# Designing a minibinder for a clostridial WXG100 protein

The target is a WXG100 family type VII secretion target from Clostridia.

Target sequence: MAKASADSEAIRNFSRQVKQYVTQQETLITKLKSQYSTAGSQWNDLQYQKFGQALGELEKTIKKTAPEFLEYSKKLDTKAKQIDVYLGK

Starting 94-residue binder: GDEEKEDSAEELFLELLDIVKEREEALKEMKKVLRKPKPSNPGFLKIIINIIDIVKEQIKQLRKLVRLLYEEGIDDPEFADYGFTKEEIKKLLN

Folding the sequences together gives this model.
């Protein structure tokens, strides 16, 4: 009983951390793109282009995985709720 | 000029270091779900591990950005001091 309740709380905490992570990733990529663009006004060599390419790949990864993370978070929340219902009823 | 480019790259580098630190802390917190007691349900465990693996991959991508800026800053003695800090940490651990 107490162990199953602890599992539910741990799962909900993890799900909350995933949602926070997604929001923070969106913020960081926006900030990095802005800083990259600012640096580009004075800097346009091969290294700048390589950095931009790598930044673009990170952005693609973030945009691709954000909806996946939110769907996973929803599944985890649903399961945690099911555990709570089972134990309280 | 060149001086403005180096200042902009240094600002971006410092921001990236803070970001990597924040993301590594987030990963550390996420991994706590795997400590004892940990979820015993196989479906949960698979979802959790998959998320953690993707976060690890994204941190690798962030570290690649740090490395690219570090290589750019190698031509700047003051910027290269960040690498020196890493070597000093290694000395202290040995």
């Amino acid at each position: 009983m107490a162990k199953a309740s602890a599992d539910s709380e741990a799962i909900r905490n993890f799900s909350r951390q995933v949602k926070q992570y997604v929001t923070q990733q969106e913020t960081l990529i926006t900030k990095l793109k802005s800083q990259y663009s600012t640096a580009g006004s004075q800097w346009n060599d091969l290294q700048y282009q390589k950095f931009g390419q790598a930044l673009g790949e990170l952005e693609k990864t973030i945009k691709k995985t954000a909806p996946e993370f939110l769907e996973y978070s929803k599944k985890l929340d649903t399961k945690a709720k099911q555990i709570d219902v089972y134990l309280g009823k | 000029g060149d001086e403005e480019k180096e200042d902009s790259a240094e600002e971006l580098f410092l921001e990236l270091l803070d970001i990597v630190k924040e993301r590594e802390e987030a990963l550390k917190e996420m991994k706590k779900v795997l400590r004892k007691p940990k979820p015993s349900n196989p479906g949960f465990l698979k979802i959790i591990i998959n998320i953690i693996d993707i976060v690890k991959e994204q941190i690798k991508q962030l570290r690649k950005l740090v490395r690219l800026l570090y290589e750019e800053g190698i031509d700047d003695p003051e910027f290269a001091d960040y690498g020196f800090t890493k070597e000093e940490i290694k000395k202290l651990l040995n």

All structures and outcomes here come from computation, not from experiment.

## Mutant 1

With K to L at binder position 90, is predicted binding to the target tightened or loosened? Loosened, by the look of it. K90, in helix 4, has no lasting contact with the target, yet the mutant cannot be placed on the target with confidence. The contacts do not explain this, and the starting design remains the current lead.

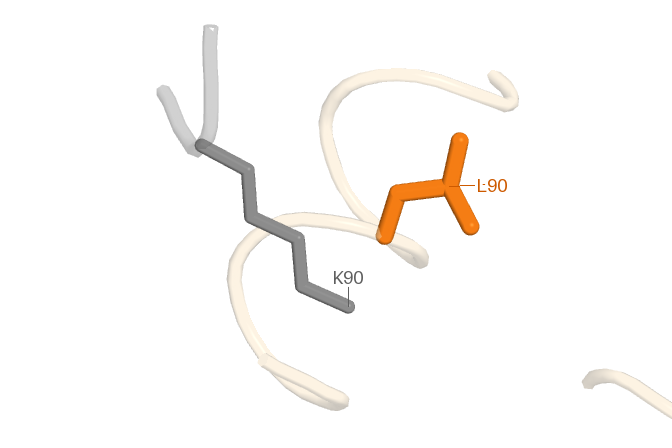
K to L at position 90, overlaid on the earlier pose, with the old side chain gray and the new one orange; target residues, blue in these close-ups, are too distant to appear. Only one of the repeated predictions is pictured each time, with dashes for its possible hydrogen bonds; the description keeps to bonds found in a majority of the models.

## Mutant 2

Is modelled binding worse or better with M to Q at position 30? Worse. In helix 1, M30 lies against the target's F14, Q17, V18 and Y21, and its backbone hydrogen-bonds to Q17. The mutant has no reliable pose. Glutamine is similar in length but polar, so it probably suits this largely hydrophobic patch poorly.

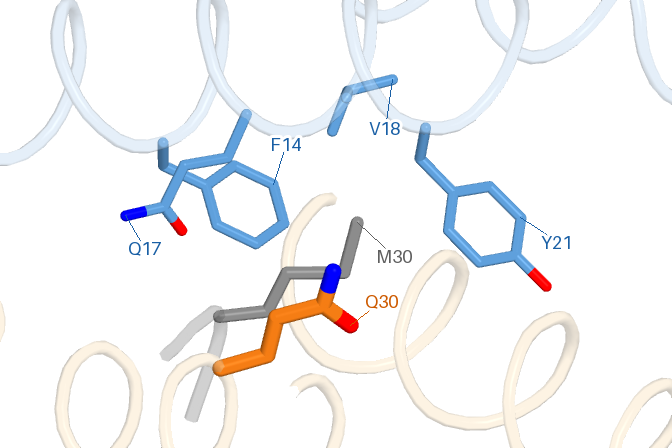
M to Q at position 30, overlaid on the earlier pose, beside target F14, Q17, V18 and Y21.

## Mutant 3

Would I to L at position 51 leave the binder binding any differently from the current lead? Yes, more weakly, the prediction says. I51, in helix 2, nestles among the target's F14, V18, F69 and Y72. With leucine, the binding arrangement is uncertain. The two side chains are equally large but branch at different carbons, so shape may matter here.

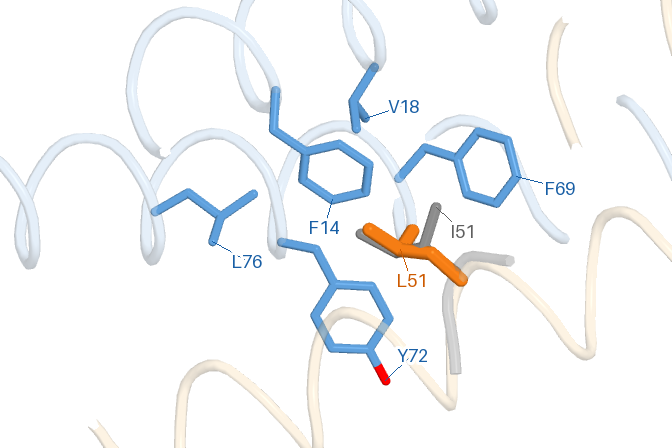
I to L at position 51, with target F14, V18, F69, Y72 and L76.

## Mutant 4

Would you expect L to I at position 62 to loosen the binder's hold? Yes, in the model it loosens. L62, in helix 2, rests on the target's L58, while the mutant finds no dependable placement. Isoleucine branches nearer the backbone and may meet that leucine less neatly.

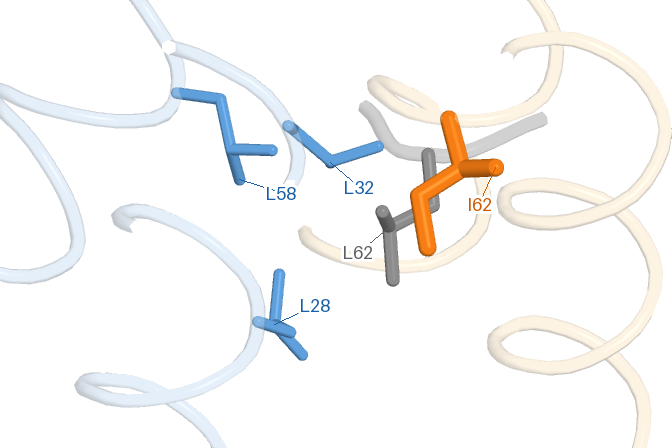
L to I at position 62, overlaid on the earlier pose, near target L28, L32 and L58.

## Mutant 5

Does the mutant with N to T at position 41 gain or lose predicted affinity compared with the current lead? It loses affinity. N41 sits in a loop and only grazes the target's K79, too little contact to explain why the modelled complex becomes uncertain. Threonine might alter the loop's shape.

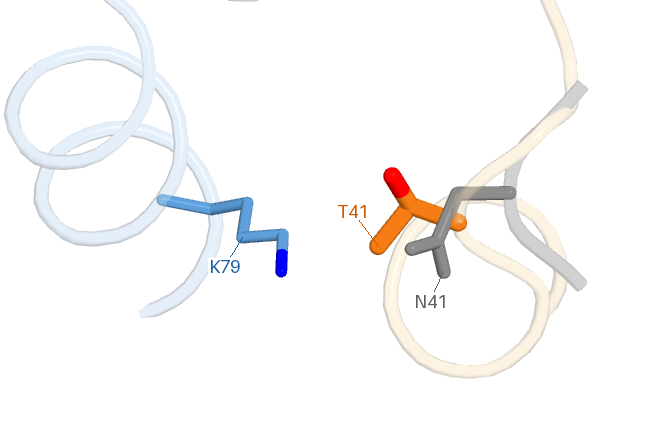
N to T at position 41, overlaid on the earlier pose, near target K79.

## Mutant 6

What happens to computed affinity when L to V is introduced at position 16? Affinity falls. L16 reaches from helix 1 to the target's L32 and F51, whereas the mutant yields no trustworthy pose. Valine is shorter and less favorable in helices, and either property could contribute.

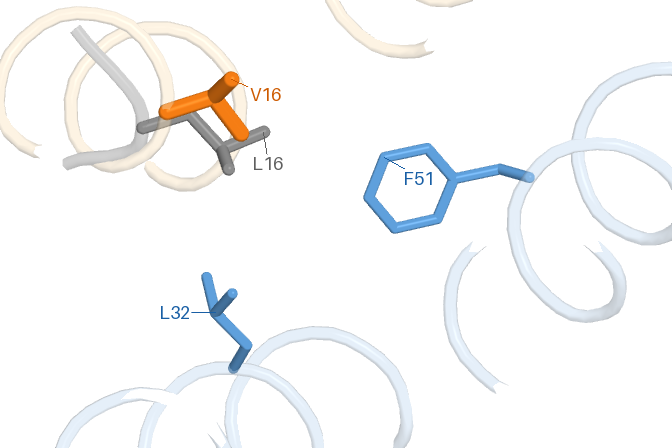
L to V at position 16, overlaid on the earlier pose, with target L32 and F51.

## Mutant 7

With L to F at position 65, is modelled binding tightened or loosened? Loosened, it seems. L65, in helix 2, fits against the target's F51, A54 and L55. With phenylalanine, the binder's position is unresolved. The rigid ring is also hydrophobic, but may be too bulky for this space.

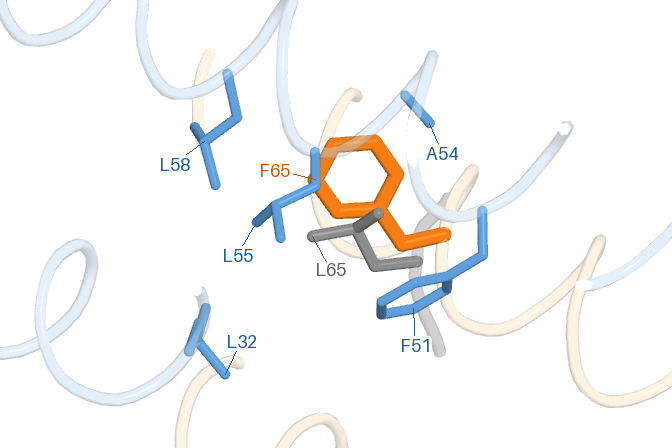
L to F at position 65, overlaid on the earlier pose, among target L32, F51, A54, L55 and L58.

## Mutant 8

Is predicted binding worse or better with R to K at position 23? Worse. R23, in helix 1, lies along the target's Y21, Q24 and L28 and hydrogen-bonds to Q24. No convincing pose emerges with lysine. The positive charge is retained, which suggests that arginine's reach or its broad hydrogen-bonding tip matters.

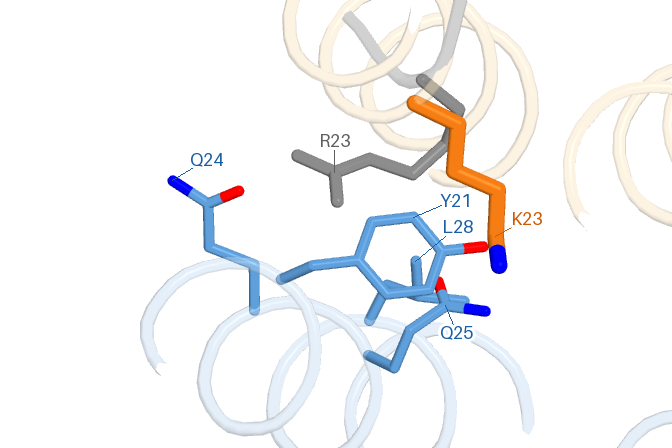
R to K at position 23, overlaid on the earlier pose, with target Y21, Q24, Q25 and L28.

## Mutant 9

Would E to N at position 29 change how the binder binds? Yes, it is predicted to bind more weakly. E29, in helix 1, merely brushes the target's Q17. The mutation shortens the side chain and removes a charge, but that marginal contact does not account for the mutant's doubtful placement.

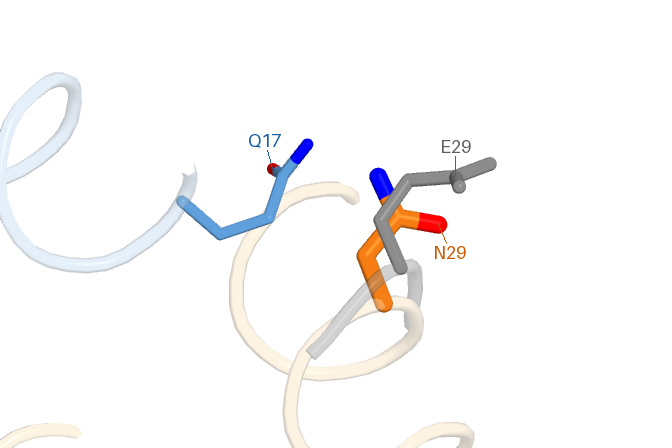
E to N at position 29, beside target Q17.

## Mutant 10

Would you expect M to S at position 30, V to Y at position 55 and Q to N at position 58 together to loosen the hold? Yes, the modelled hold loosens. M30 covers the patch around the target's F14. In helix 2, V55 meets target Y21 and F69, while Q58 hydrogen-bonds to Y21, Q25 and T65 and touches T61.

The mutant has no well-defined pose. Serine may leave a gap, tyrosine may crowd its neighbors, and asparagine may fall short of its partners, but their effects cannot be separated. The starting design is still the current lead.

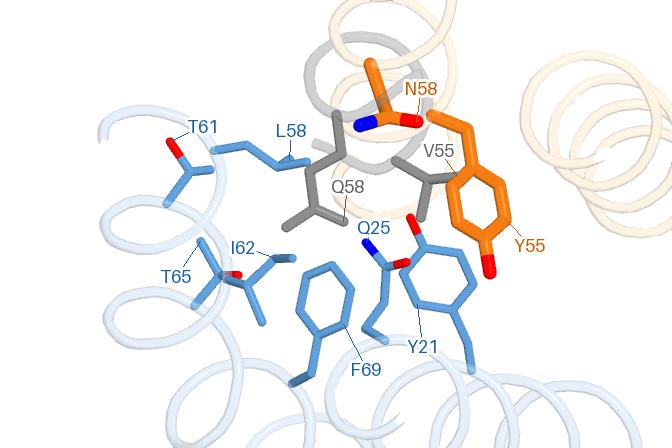
Q to N at position 58 and V to Y at position 55, overlaid on the earlier pose, with target Y21, Q25, T61, T65 and F69 among the neighbors.

## Mutant 11

Does I to G at position 48 bring a gain or a loss of computed affinity? A loss. I48, in helix 2, leans on the target's F14, and without it the binder is not reliably positioned. Glycine offers no side chain to cover the ring and may also destabilize the helix.

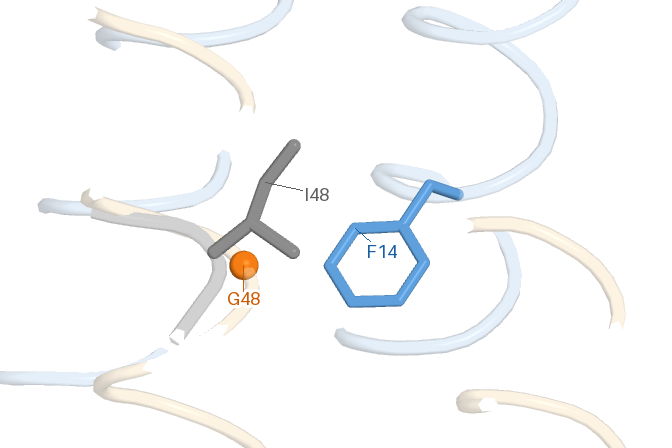
I to G at position 48, next to target F14.

## Mutant 12

What happens to predicted affinity with L to I at position 12, E to T at position 15 and G to E at position 43? Affinity rises. In helix 1, I12 keeps leucine's contacts with the target's Q35 and F51 and adds W43. T15 still touches target K31 and Q35, but trades glutamate's salt bridge with K31 for a hydrogen bond to Q35. Binder position 43, in helix 2, makes no persistent contact before or after.

The added packing, the hydrogen bond or a steadier helix without glycine could each help, so no single mutation earns the credit. All three carry forward into the current lead.

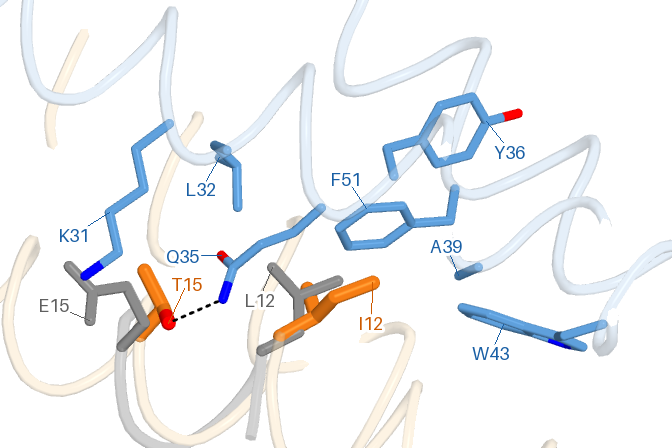
L to I at position 12 and E to T at position 15, with target residues including K31, Q35, W43 and F51.

## Mutant 13

With A to I at position 9, is predicted binding tightened or loosened? Tightened, by the look of it. A9, in helix 1, hardly reaches the target's W43, whereas I9 sits against it. The larger hydrophobic side chain probably buries more of the tryptophan ring. This mutant becomes the current lead.

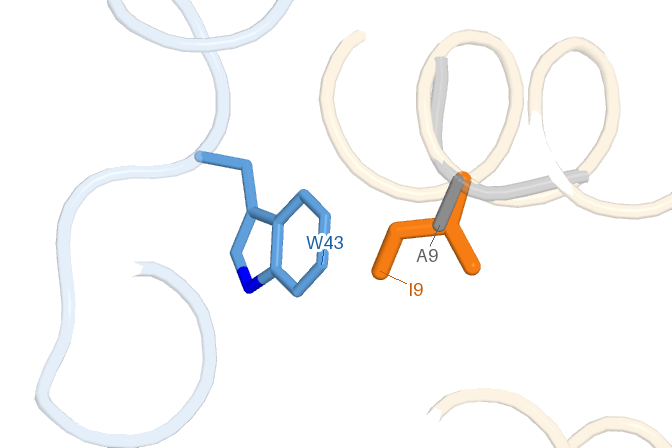
A to I at position 9, beside target W43.

## Mutant 14

Is modelled binding worse or better with E to N at position 29, now made in the current lead? Better. Like glutamate, N29 only skims the target's Q17, and elsewhere binder L16 loses its contact with target L32. Neither observation explains the gain. The same mutation fares worse in mutant 9, so its effect appears to depend on the surrounding sequence. N29 joins the current lead.

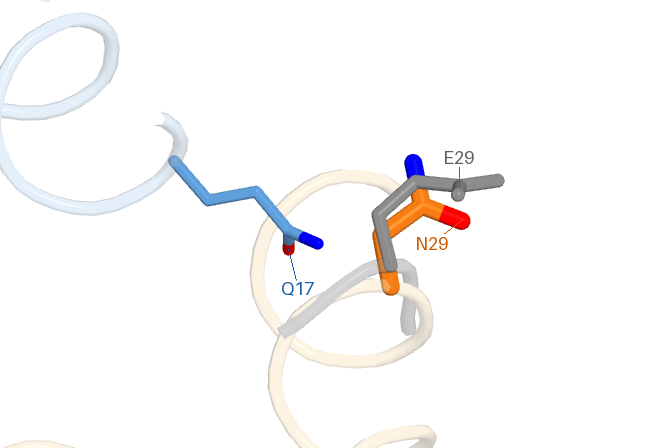
E to N at position 29, with target Q17.

## Mutant 15

Would Q to L at position 58 leave the binder binding any differently from the current lead? Yes, more weakly in the model. Q58 hydrogen-bonds to the target's Y21, Q25 and T65. In a changed pose, binder L58 contacts target Y21, Q25, L28 and I62, and hydrogen-bonds to Y21 only through its backbone. The new packing apparently cannot replace glutamine's polar network, so Q58 stays.

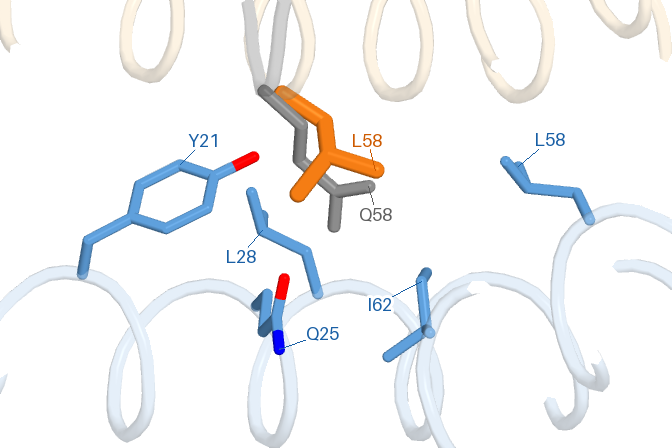
Q to L at position 58, with the old binder overlaid on the new pose, near target Y21, Q25, L28 and I62.

## Mutant 16

Would you expect K to E at position 5 to loosen the hold? Yes, it is predicted to loosen. Both side chains reach from helix 1 to the target's Q42 and W43, but lysine's salt bridge with D45 gives way to neighboring negative charges. Elsewhere, binder E11 gains a hydrogen bond to target Q35, L16 regains L32, and E72 meets W43. The charge reversal seems to outweigh these additions, and K5 stays.

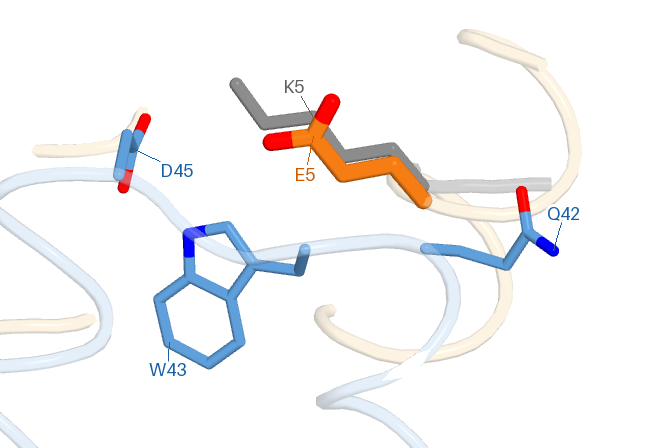
K to E at position 5, with target Q42, W43 and D45.

## What the target wants

The best design is mutant 14, which carries I9, I12, T15, N29 and E43. It is predicted to bind far better than the start, with a confidently modelled interface.

Final sequence: GDEEKEDSIEEIFLTLLDIVKEREEALKNMKKVLRKPKPSNPEFLKIIINIIDIVKEQIKQLRKLVRLLYEEGIDDPEFADYGFTKEEIKKLLN

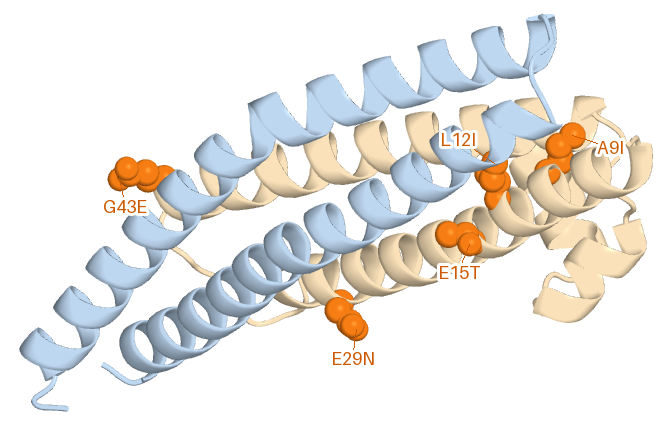
The final complex, with the target pale blue, the binder pale orange and the side chains that differ from the start as orange spheres.

The predictions favor closely fitted hydrophobic side chains on helices 1 and 2. Binder M30, I48 and I51 gather around the target's F14, L16 and L65 meet its F51, and L62 meets its L58. Target W43 favors a substantial hydrophobic neighbor at position 9 and also contacts I12, which arrives together with T15 and E43.

Among polar residues, the predictions favor lysine at position 5 opposite target D45, arginine at 23 beside target Y21, and glutamine at 58 to bond with target Y21, Q25 and T65.

They disfavor a negative charge at 5, leucine at 58, polar replacements at 30, and shrinking, enlarging or rebranching the fitted side chains at 16, 48, 51, 62 and 65. Those packing lessons, like the one for R23, are tentative: they come from the starting design, whose pose becomes uncertain even after a mutation away from the interface. As position 29 shows, a mutation can fare differently once other residues change.